Q: The target is a bacterial polymerase nucleotidyl transferase domain-containing protein: MSIPATHILKIRPICAKYGVRSLAIFGSTARGEASSDSDVDMLVTFSRPVSFLTLVALERELTEMLGREVDLQTEAALSPYLRDRILKDRQVVYAA

The starting design is an antibody Fv, numbered sequentially along each chain: VH: QVQLVQSGAEVKKPGASVKVSCKASGYIITKYALNWMRQAPGQGLEWMGWIERYTVEITYADKFQGRVTFTLDTSISTAYMELSRLRSDDTAVYYCARNTGLERLPPKYWGQGTLVTVSS VL: DVVMTQSPLSLPVTLGQPASISCRSSQSLLNSEGTSMLHWYLQKPGQSPQLLIYLASLRESGVPDRFSGSGSGTDFTLKISRVEAEDVGVYYCMQRSQGLPTFGQGTKLEIK

Computed backbone of the complex, before any changes:
Amino acid sequence: MSIPATHILKIRPICAKYGVRSLAIFGSTARGEASSDSDVDMLVTFSRPVSFLTLVALERELTEMLGREVDLQTEAALSPYLRDRILKDRQVVYAA
Amino acid sequence: QVQLVQSGAEVKKPGASVKVSCKASGYIITKYALNWMRQAPGQGLEWMGWIERYTVEITYADKFQGRVTFTLDTSISTAYMELSRLRSDDTAVYYCARNTGLERLPPKYWGQGTLVTVSS
Amino acid sequence: DVVMTQSPLSLPVTLGQPASISCRSSQSLLNSEGTSMLHWYLQKPGQSPQLLIYLASLRESGVPDRFSGSGSGTDFTLKISRVEAEDVGVYYCMQRSQGLPTFGQGTKLEIK
Repeated sequence: MSIPATHILKIRPICAKYGVRSLAIFGSTARGEASSDSDVDMLVTFSRPVSFLTLVALERELTEMLGREVDLQTEAALSPYLRDRILKDRQVVYAA
Repeated sequence: QVQLVQSGAEVKKPGASVKVSCKASGYIITKYALNWMRQAPGQGLEWMGWIERYTVEITYADKFQGRVTFTLDTSISTAYMELSRLRSDDTAVYYCARNTGLERLPPKYWGQGTLVTVSS
Repeated sequence: DVVMTQSPLSLPVTLGQPASISCRSSQSLLNSEGTSMLHWYLQKPGQSPQLLIYLASLRESGVPDRFSGSGSGTDFTLKISRVEAEDVGVYYCMQRSQGLPTFGQGTKLEIK
């Protein structure tokens, strides 16, 4: 199951508000294998370093807009065990 | 819907061991850190340790080091906490609790708790 | 270990009146960006703990706005503007700033 195109359009103003450089989905949602109630894995990069509170605020807004729990990750926090697969599987949904 | 369902209450004698299970549904159990806490009757919560997301590296609180073992069976989405050489002051409700993806946030999803009573 | 001290430990309140619970930590809970890593749980009778407030002042989803958190560094307050019957239980503060996560001793809120 992937993210509907209508939701992707709603992601853009949220990303602009928080200074997002890129936002991508990955994991089972990116592969179309997610169940309807699974969380959505997202990889975010920013134009400038951001605080932990900014990450929390962004995750809260994305979750609210999608109606599904968002698991927001940065490259620095990305598990080295999953890095290669995430970079190959990802679908970019926003780029500044 | 994320849910953590724990095994039922147990009565043990001093010196025995207990193994509490925590079955996860609604997510892949290795995707988020899983904590173990306990609460003695009429007392507050005490953190026992956790299993980290993805790597499944285990951290035990110093107080329990050498007596507690966390294990994970991913094939049945179940985590286990085993506490050995039980004492009467190990009588408590034991909880598993899952973190969110932003790991510095507190655990959000809690099991229903498992009462372990240690009496002679 | 970071010691978390709550007061009062027992809090009888009349329905509809405000309640206030204090939590003090033995060390600053500020992260490097000035965010207080302090959280509040409610454990209703016979239930497991539920998250109310995180990062000192953010309400978890579904938590009524009569609950508010404030404070920074070492001194924190949870307020309930109008206590309702469903608010009965034990309130815990919890830190996840440094070392092992630790909890306060709990504050038992009861209706008079």

How does it sit?

A: Heavy-chain CDR3 and light-chain CDR1 and CDR2 surround a hydrophobic helical patch at target Phe52 and Val56. Heavy-chain Lys31, Arg53 and Arg98 pair with the target's acidic residues. All structures and outcomes here are computed, not measured. Each step mutates the reference, meaning the best design so far.

Q: Heavy-chain Thr55 has no steady contact, and light-chain Arg59's backbone hydrogen-bonds to target Arg60. True or false: heavy-chain Thr55→Tyr/light-chain Arg59→Trp strengthens binding.

A: False; predicted binding weakens. The backbone bond survives, but three heavy-chain salt bridges disappear and only one forms, which may explain the loss.

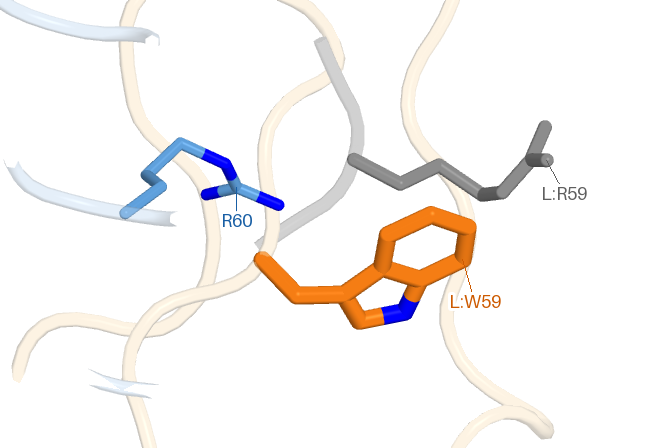
Light-chain Arg59→Trp beside target Arg60, with the old side chain gray, the new orange and the target blue. Throughout, dashed lines are the polar contacts of just the one model drawn; only those that persist from model to model count as bonds in the text.

Q: Heavy-chain Thr100, in CDR3, has no steady contact. Rank Thr100→Lys against the reference.

A: The reference is predicted to bind more strongly. The lysine pairs with target Glu69, but bonds lost to target Asp39 and Asp71 probably outweigh that.

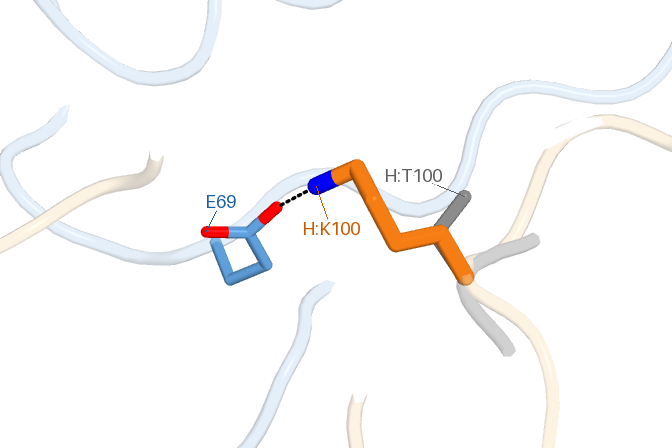
Heavy-chain Thr100→Lys beside target Glu69.

Q: Heavy-chain Leu102 and Leu105 both touch target Phe52 and Val56, and the former also Glu59. Where does Leu102→Tyr/Leu105→Tyr land?

A: Below the reference in predicted binding. The tyrosines hydrogen-bond to the target's Leu72 backbone and Glu59, respectively, but may fit the hydrophobic patch less well.

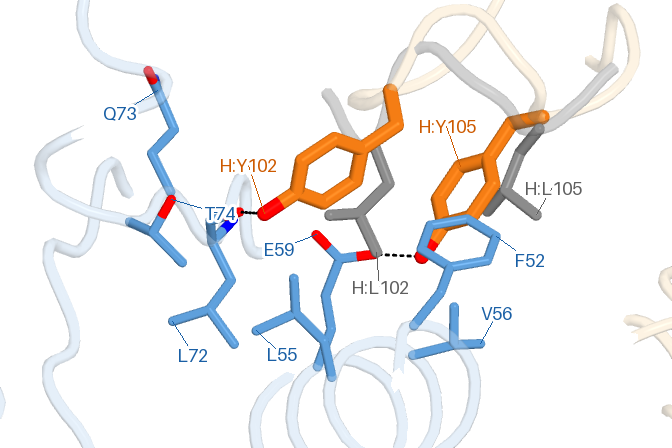
Heavy-chain Leu102→Tyr/Leu105→Tyr with target Phe52, Val56, Glu59 and Leu72.

Q: Heavy-chain Arg104 lies against target Phe52, while heavy-chain Thr55 lacks a partner. Describe how Thr55→Ser/Arg104→Met binds.

A: More weakly than the reference, as modelled. Methionine still meets target Phe52 and serine stays free, but light-chain Met37 leaves that ring and a salt bridge to target Asp39 breaks. Neither mutation is isolated.

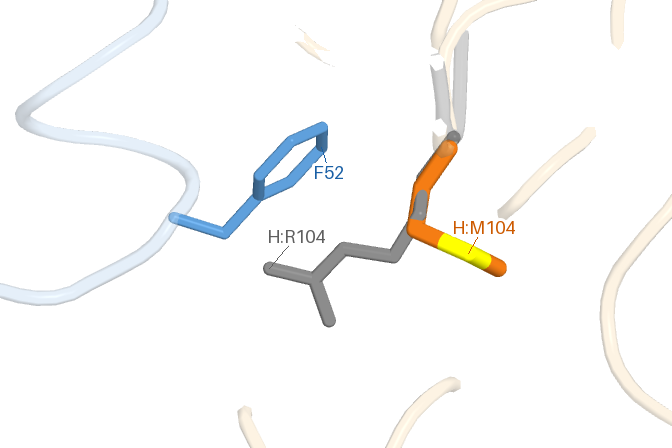
Heavy-chain Arg104→Met beside target Phe52.

Q: Heavy-chain Leu105 spans target Phe52 and Val56. True or false: Leu105→Ile strengthens binding.

A: False; computed binding weakens. Isoleucine keeps target Phe52 but loses Val56, suggesting that side-chain shape matters alongside hydrophobicity.

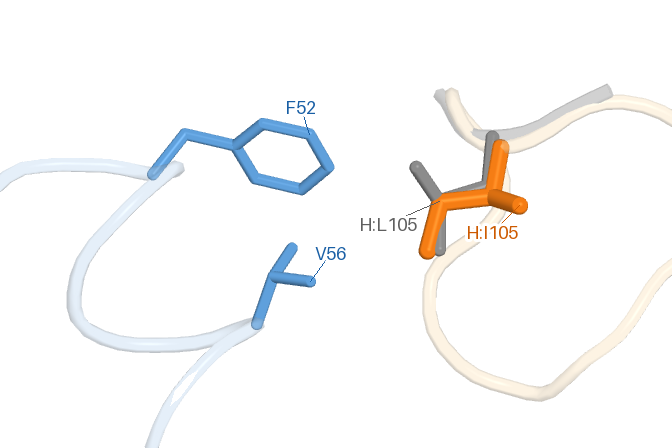
Heavy-chain Leu105→Ile with target Phe52 and Val56.

Q: Light-chain Met37 touches target Phe52, and light-chain framework Tyr54 hydrogen-bonds to target Arg60. Which binds more strongly, Met37→Lys/Tyr54→His or the reference?

A: The reference, by a large predicted margin. The variant cannot be placed reliably. Charge beside a hydrophobic ring could be costly, as could shortening the tyrosine.

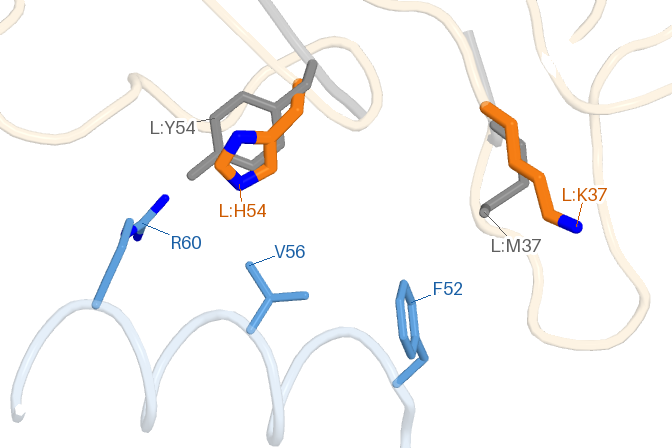
Light-chain Met37→Lys/Tyr54→His with target Phe52, Val56 and Arg60.

Q: Light-chain Asn31, in CDR1, grazes target Phe52. Where does Asn31→His land?

A: Below the reference, by prediction. Histidine also just brushes the ring, so the cost may lie in heavy-chain salt bridges lost elsewhere.

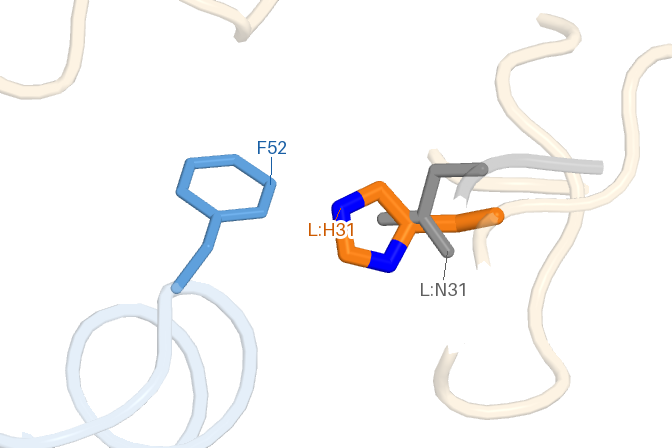
Light-chain Asn31→His near target Phe52, with the old binder overlaid on the new pose.

Q: Light-chain Glu33 touches target Ser51 and bonds to target Phe52's backbone; light-chain Arg59's backbone bonds to target Arg60. Describe how Glu33→Phe/Arg59→Glu binds.

A: Far more weakly than the reference in the prediction, with no dependable pose. Phenylalanine's side chain cannot hydrogen-bond as glutamate does, but the accompanying charge reversal could also matter.

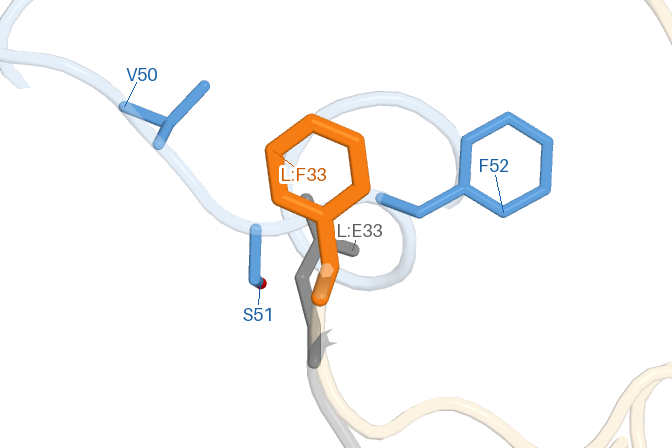
Light-chain Glu33→Phe with target Val50, Ser51 and Phe52.

Q: Heavy-chain Lys31, in CDR1, bridges target Asp39 and Asp41; heavy-chain Arg104 touches target Phe52. True or false: Lys31→Gln/Arg104→Gln strengthens binding.

A: True, predicted binding improves, and this becomes the reference. Heavy-chain Gln104 keeps the ring contact, while heavy-chain Gln31 skims target Phe26, Asp41, Gln73 and Leu82. The pose shifts, and heavy-chain Tyr32 now hydrogen-bonds to target Asp41 and Gln73. Giving up salt bridges may allow a better overall fit.

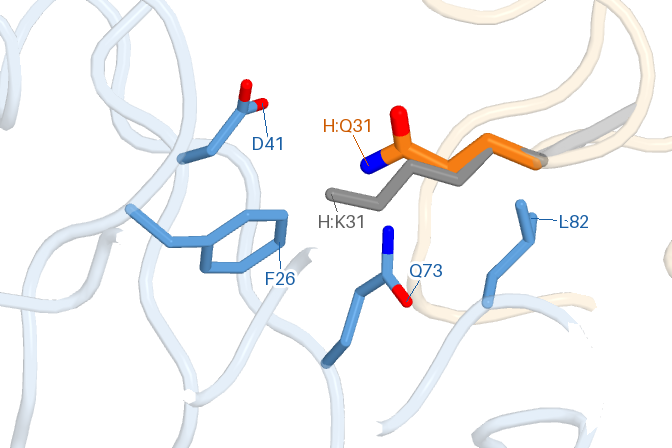
Heavy-chain Lys31→Gln with target Phe26, Asp41, Gln73 and Leu82, the old binder overlaid on the new pose.

Q: Heavy-chain Arg98 now pairs with target Asp71, which heavy-chain Thr100 grazes. Rank Arg98→Tyr/Thr100→Asp against the reference.

A: The reference is predicted to be far stronger, and the variant's placement is uncertain. Removing a positive charge and adding a negative one beside an aspartate plausibly turns attraction into repulsion.

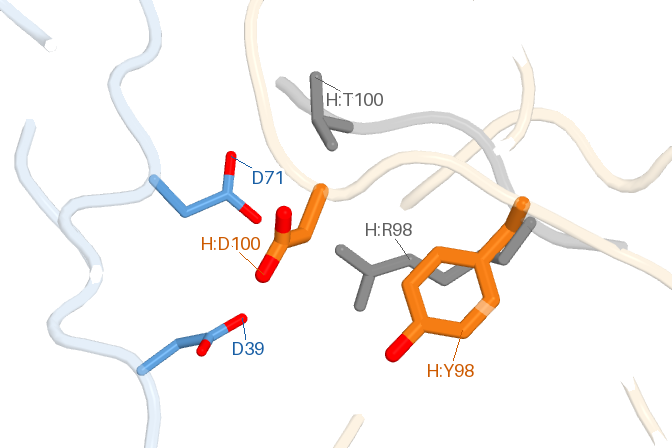
Heavy-chain Arg98→Tyr/Thr100→Asp near target Asp39 and Asp71, the variant overlaid on the earlier pose.

Q: In light-chain CDR2, Leu55 touches target Phe52 and Val56, and Leu58 touches target Arg60. Where does Leu55→Phe/Leu58→Trp land?

A: Far below the reference in computed binding. Both rings reach target Leu53, but heavy-chain Leu105 and light-chain Met37 lose target Phe52. The added bulk may displace useful packing.

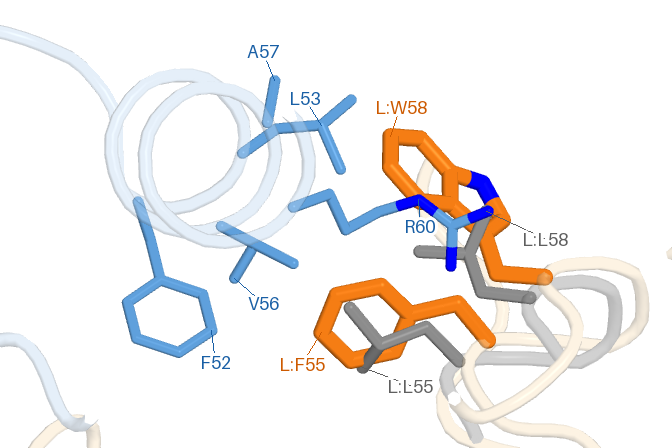
Light-chain Leu55→Phe/Leu58→Trp with target Phe52, Leu53, Val56, Ala57 and Arg60.

Q: Heavy-chain Leu105 rests on target Phe52. Describe how Leu105→Tyr alone binds.

A: More weakly than the reference, as modelled. Tyrosine adds target Val56 and a hydrogen bond to Glu59, but contacts with target Asp41 and Leu72 are lost elsewhere, perhaps to accommodate it.

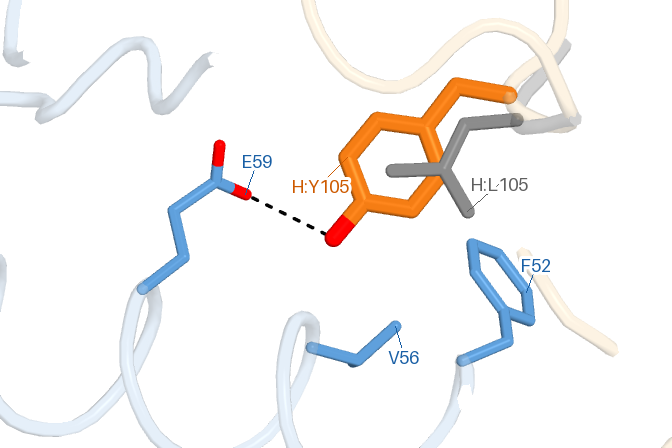
Heavy-chain Leu105→Tyr with target Phe52, Val56 and Glu59.

Q: Heavy-chain Thr30, in CDR1, just reaches target Leu82. True or false: Thr30→Gly strengthens binding.

A: True, predicted binding improves, and the mutation is kept. Glycine only grazes target Ser79 and Leu82, but heavy-chain Gln31 replaces heavy-chain Tyr54 in bonding to target Gln73. Glycine's flexibility may let the loop settle.

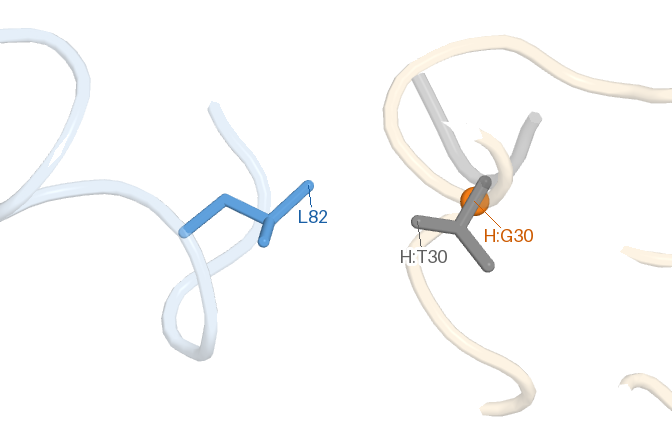
Heavy-chain Thr30→Gly beside target Leu82.

Q: Heavy-chain Ile28 sits against target Leu82. Which binds more strongly, Ile28→Leu or the reference?

A: Neither; their predictions look equivalent, so isoleucine stays. Leucine additionally reaches target Arg85 and Ile86, without evident benefit.

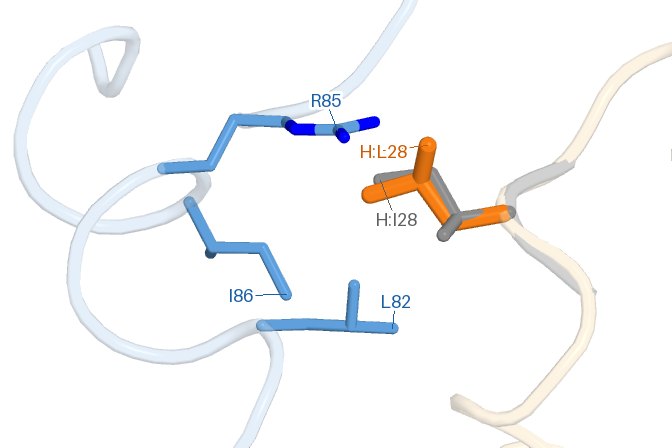
Heavy-chain Ile28→Leu with target Leu82, Arg85 and Ile86.

Q: Light-chain Ser61, in CDR2, hydrogen-bonds to target Glu69; light-chain Leu100, in CDR3, has no steady contact. Where does Ser61→Tyr/Leu100→Thr land?

A: Above the reference in predicted binding, so both carry forward. Tyrosine lies against target Thr63 and Glu69 and bonds to target Gly67's backbone, while threonine stays unengaged. The ring's reach may explain the gain, though neither mutation is isolated.

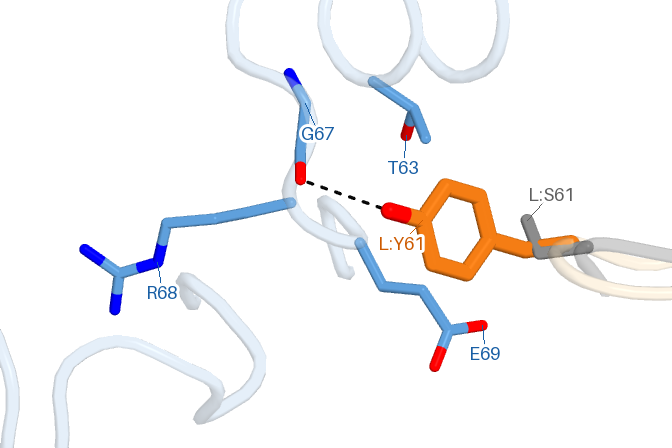
Light-chain Ser61→Tyr with target Thr63, Gly67, Arg68 and Glu69.

Q: Heavy-chain Thr100 grazes target Asp71. Heavy-chain Leu102 nestles against target Leu55, Val56 and Leu72, bonding backbone to backbone with the last. Describe how Thr100→Ser/Leu102→Arg binds.

A: More weakly than the reference, by prediction. Serine keeps the faint contact. Arginine pairs with target Glu59 but stops packing against target Val56 and Leu72, probably a poor trade.

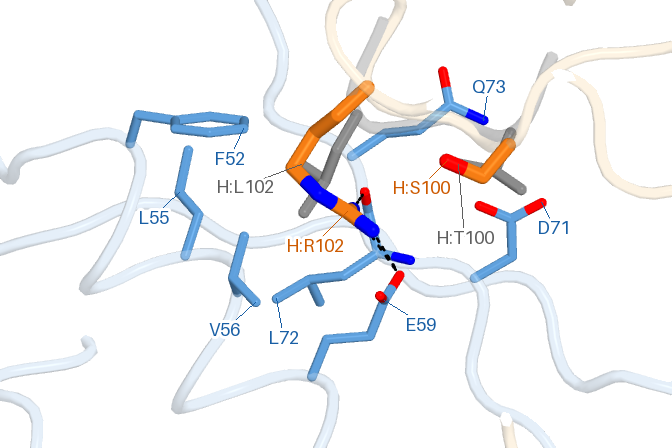
Heavy-chain Thr100→Ser/Leu102→Arg with target Leu55, Val56, Glu59, Asp71 and Leu72.

Q: Heavy-chain Gln31 bonds to target Gln73 and Ser79's backbone and touches target Leu78 and Ile86; light-chain Leu58 touches target Arg60. True or false: heavy-chain Gln31→Lys/light-chain Leu58→Ile strengthens binding.

A: False; predicted binding gets far weaker. Lysine regains target Asp39 and Asp41, the pose shifts, and heavy-chain Ile28 leaves target Leu82 and Arg85. Lysine may favor the starting arrangement, though the new isoleucine's looser contact with target Arg60 could contribute.

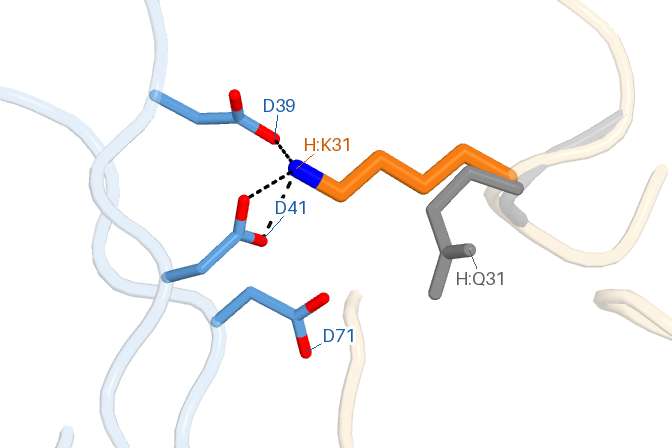
Heavy-chain Gln31→Lys with target Asp39, Asp41 and Asp71, the old binder overlaid on the new pose.

Q: Which design is best overall?

A: The one with heavy-chain Thr30→Gly/Lys31→Gln/Arg104→Gln and light-chain Ser61→Tyr/Leu100→Thr: VH: QVQLVQSGAEVKKPGASVKVSCKASGYIIGQYALNWMRQAPGQGLEWMGWIERYTVEITYADKFQGRVTFTLDTSISTAYMELSRLRSDDTAVYYCARNTGLEQLPPKYWGQGTLVTVSS VL: DVVMTQSPLSLPVTLGQPASISCRSSQSLLNSEGTSMLHWYLQKPGQSPQLLIYLASLREYGVPDRFSGSGSGTDFTLKISRVEAEDVGVYYCMQRSQGTPTFGQGTKLEIK

Its predicted binding is far better than the start's, and its interface is modelled with confidence.

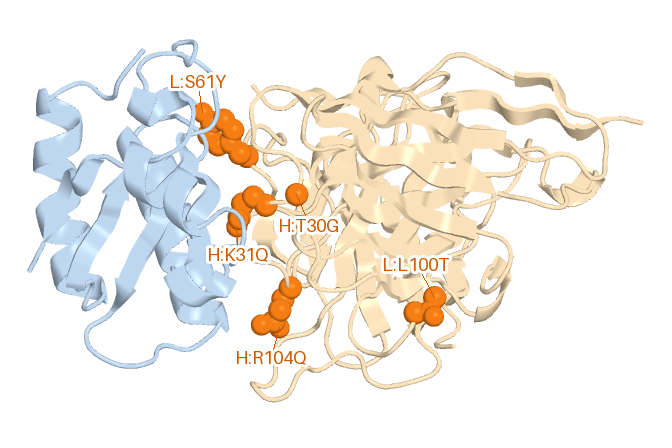
The final complex, with the target pale blue, the binder pale orange and mutated side chains as orange spheres.

Q: What does this target want from a binder?

A: Around target Phe52 and Val56, the predictions favor moderately sized hydrophobic side chains: heavy-chain Leu102 and Leu105, and light-chain Met37 and Leu55. Light-chain Glu33, Tyr54 and Tyr61 supply hydrogen bonds, while heavy-chain Arg98 and Lys108 pair with target Asp71 and Glu69. In heavy-chain CDR1, they favor isoleucine or leucine at 28, glycine at 30, and neutral, hydrogen-bonding Gln31 and Tyr32 facing target Gln73.

They disfavor bulkier or charged replacements around the hydrophobic patch, acid near target Asp71, and lysine at heavy-chain 31, although much of that evidence comes from paired mutations. A new contact often fails to help when existing ones are lost with it.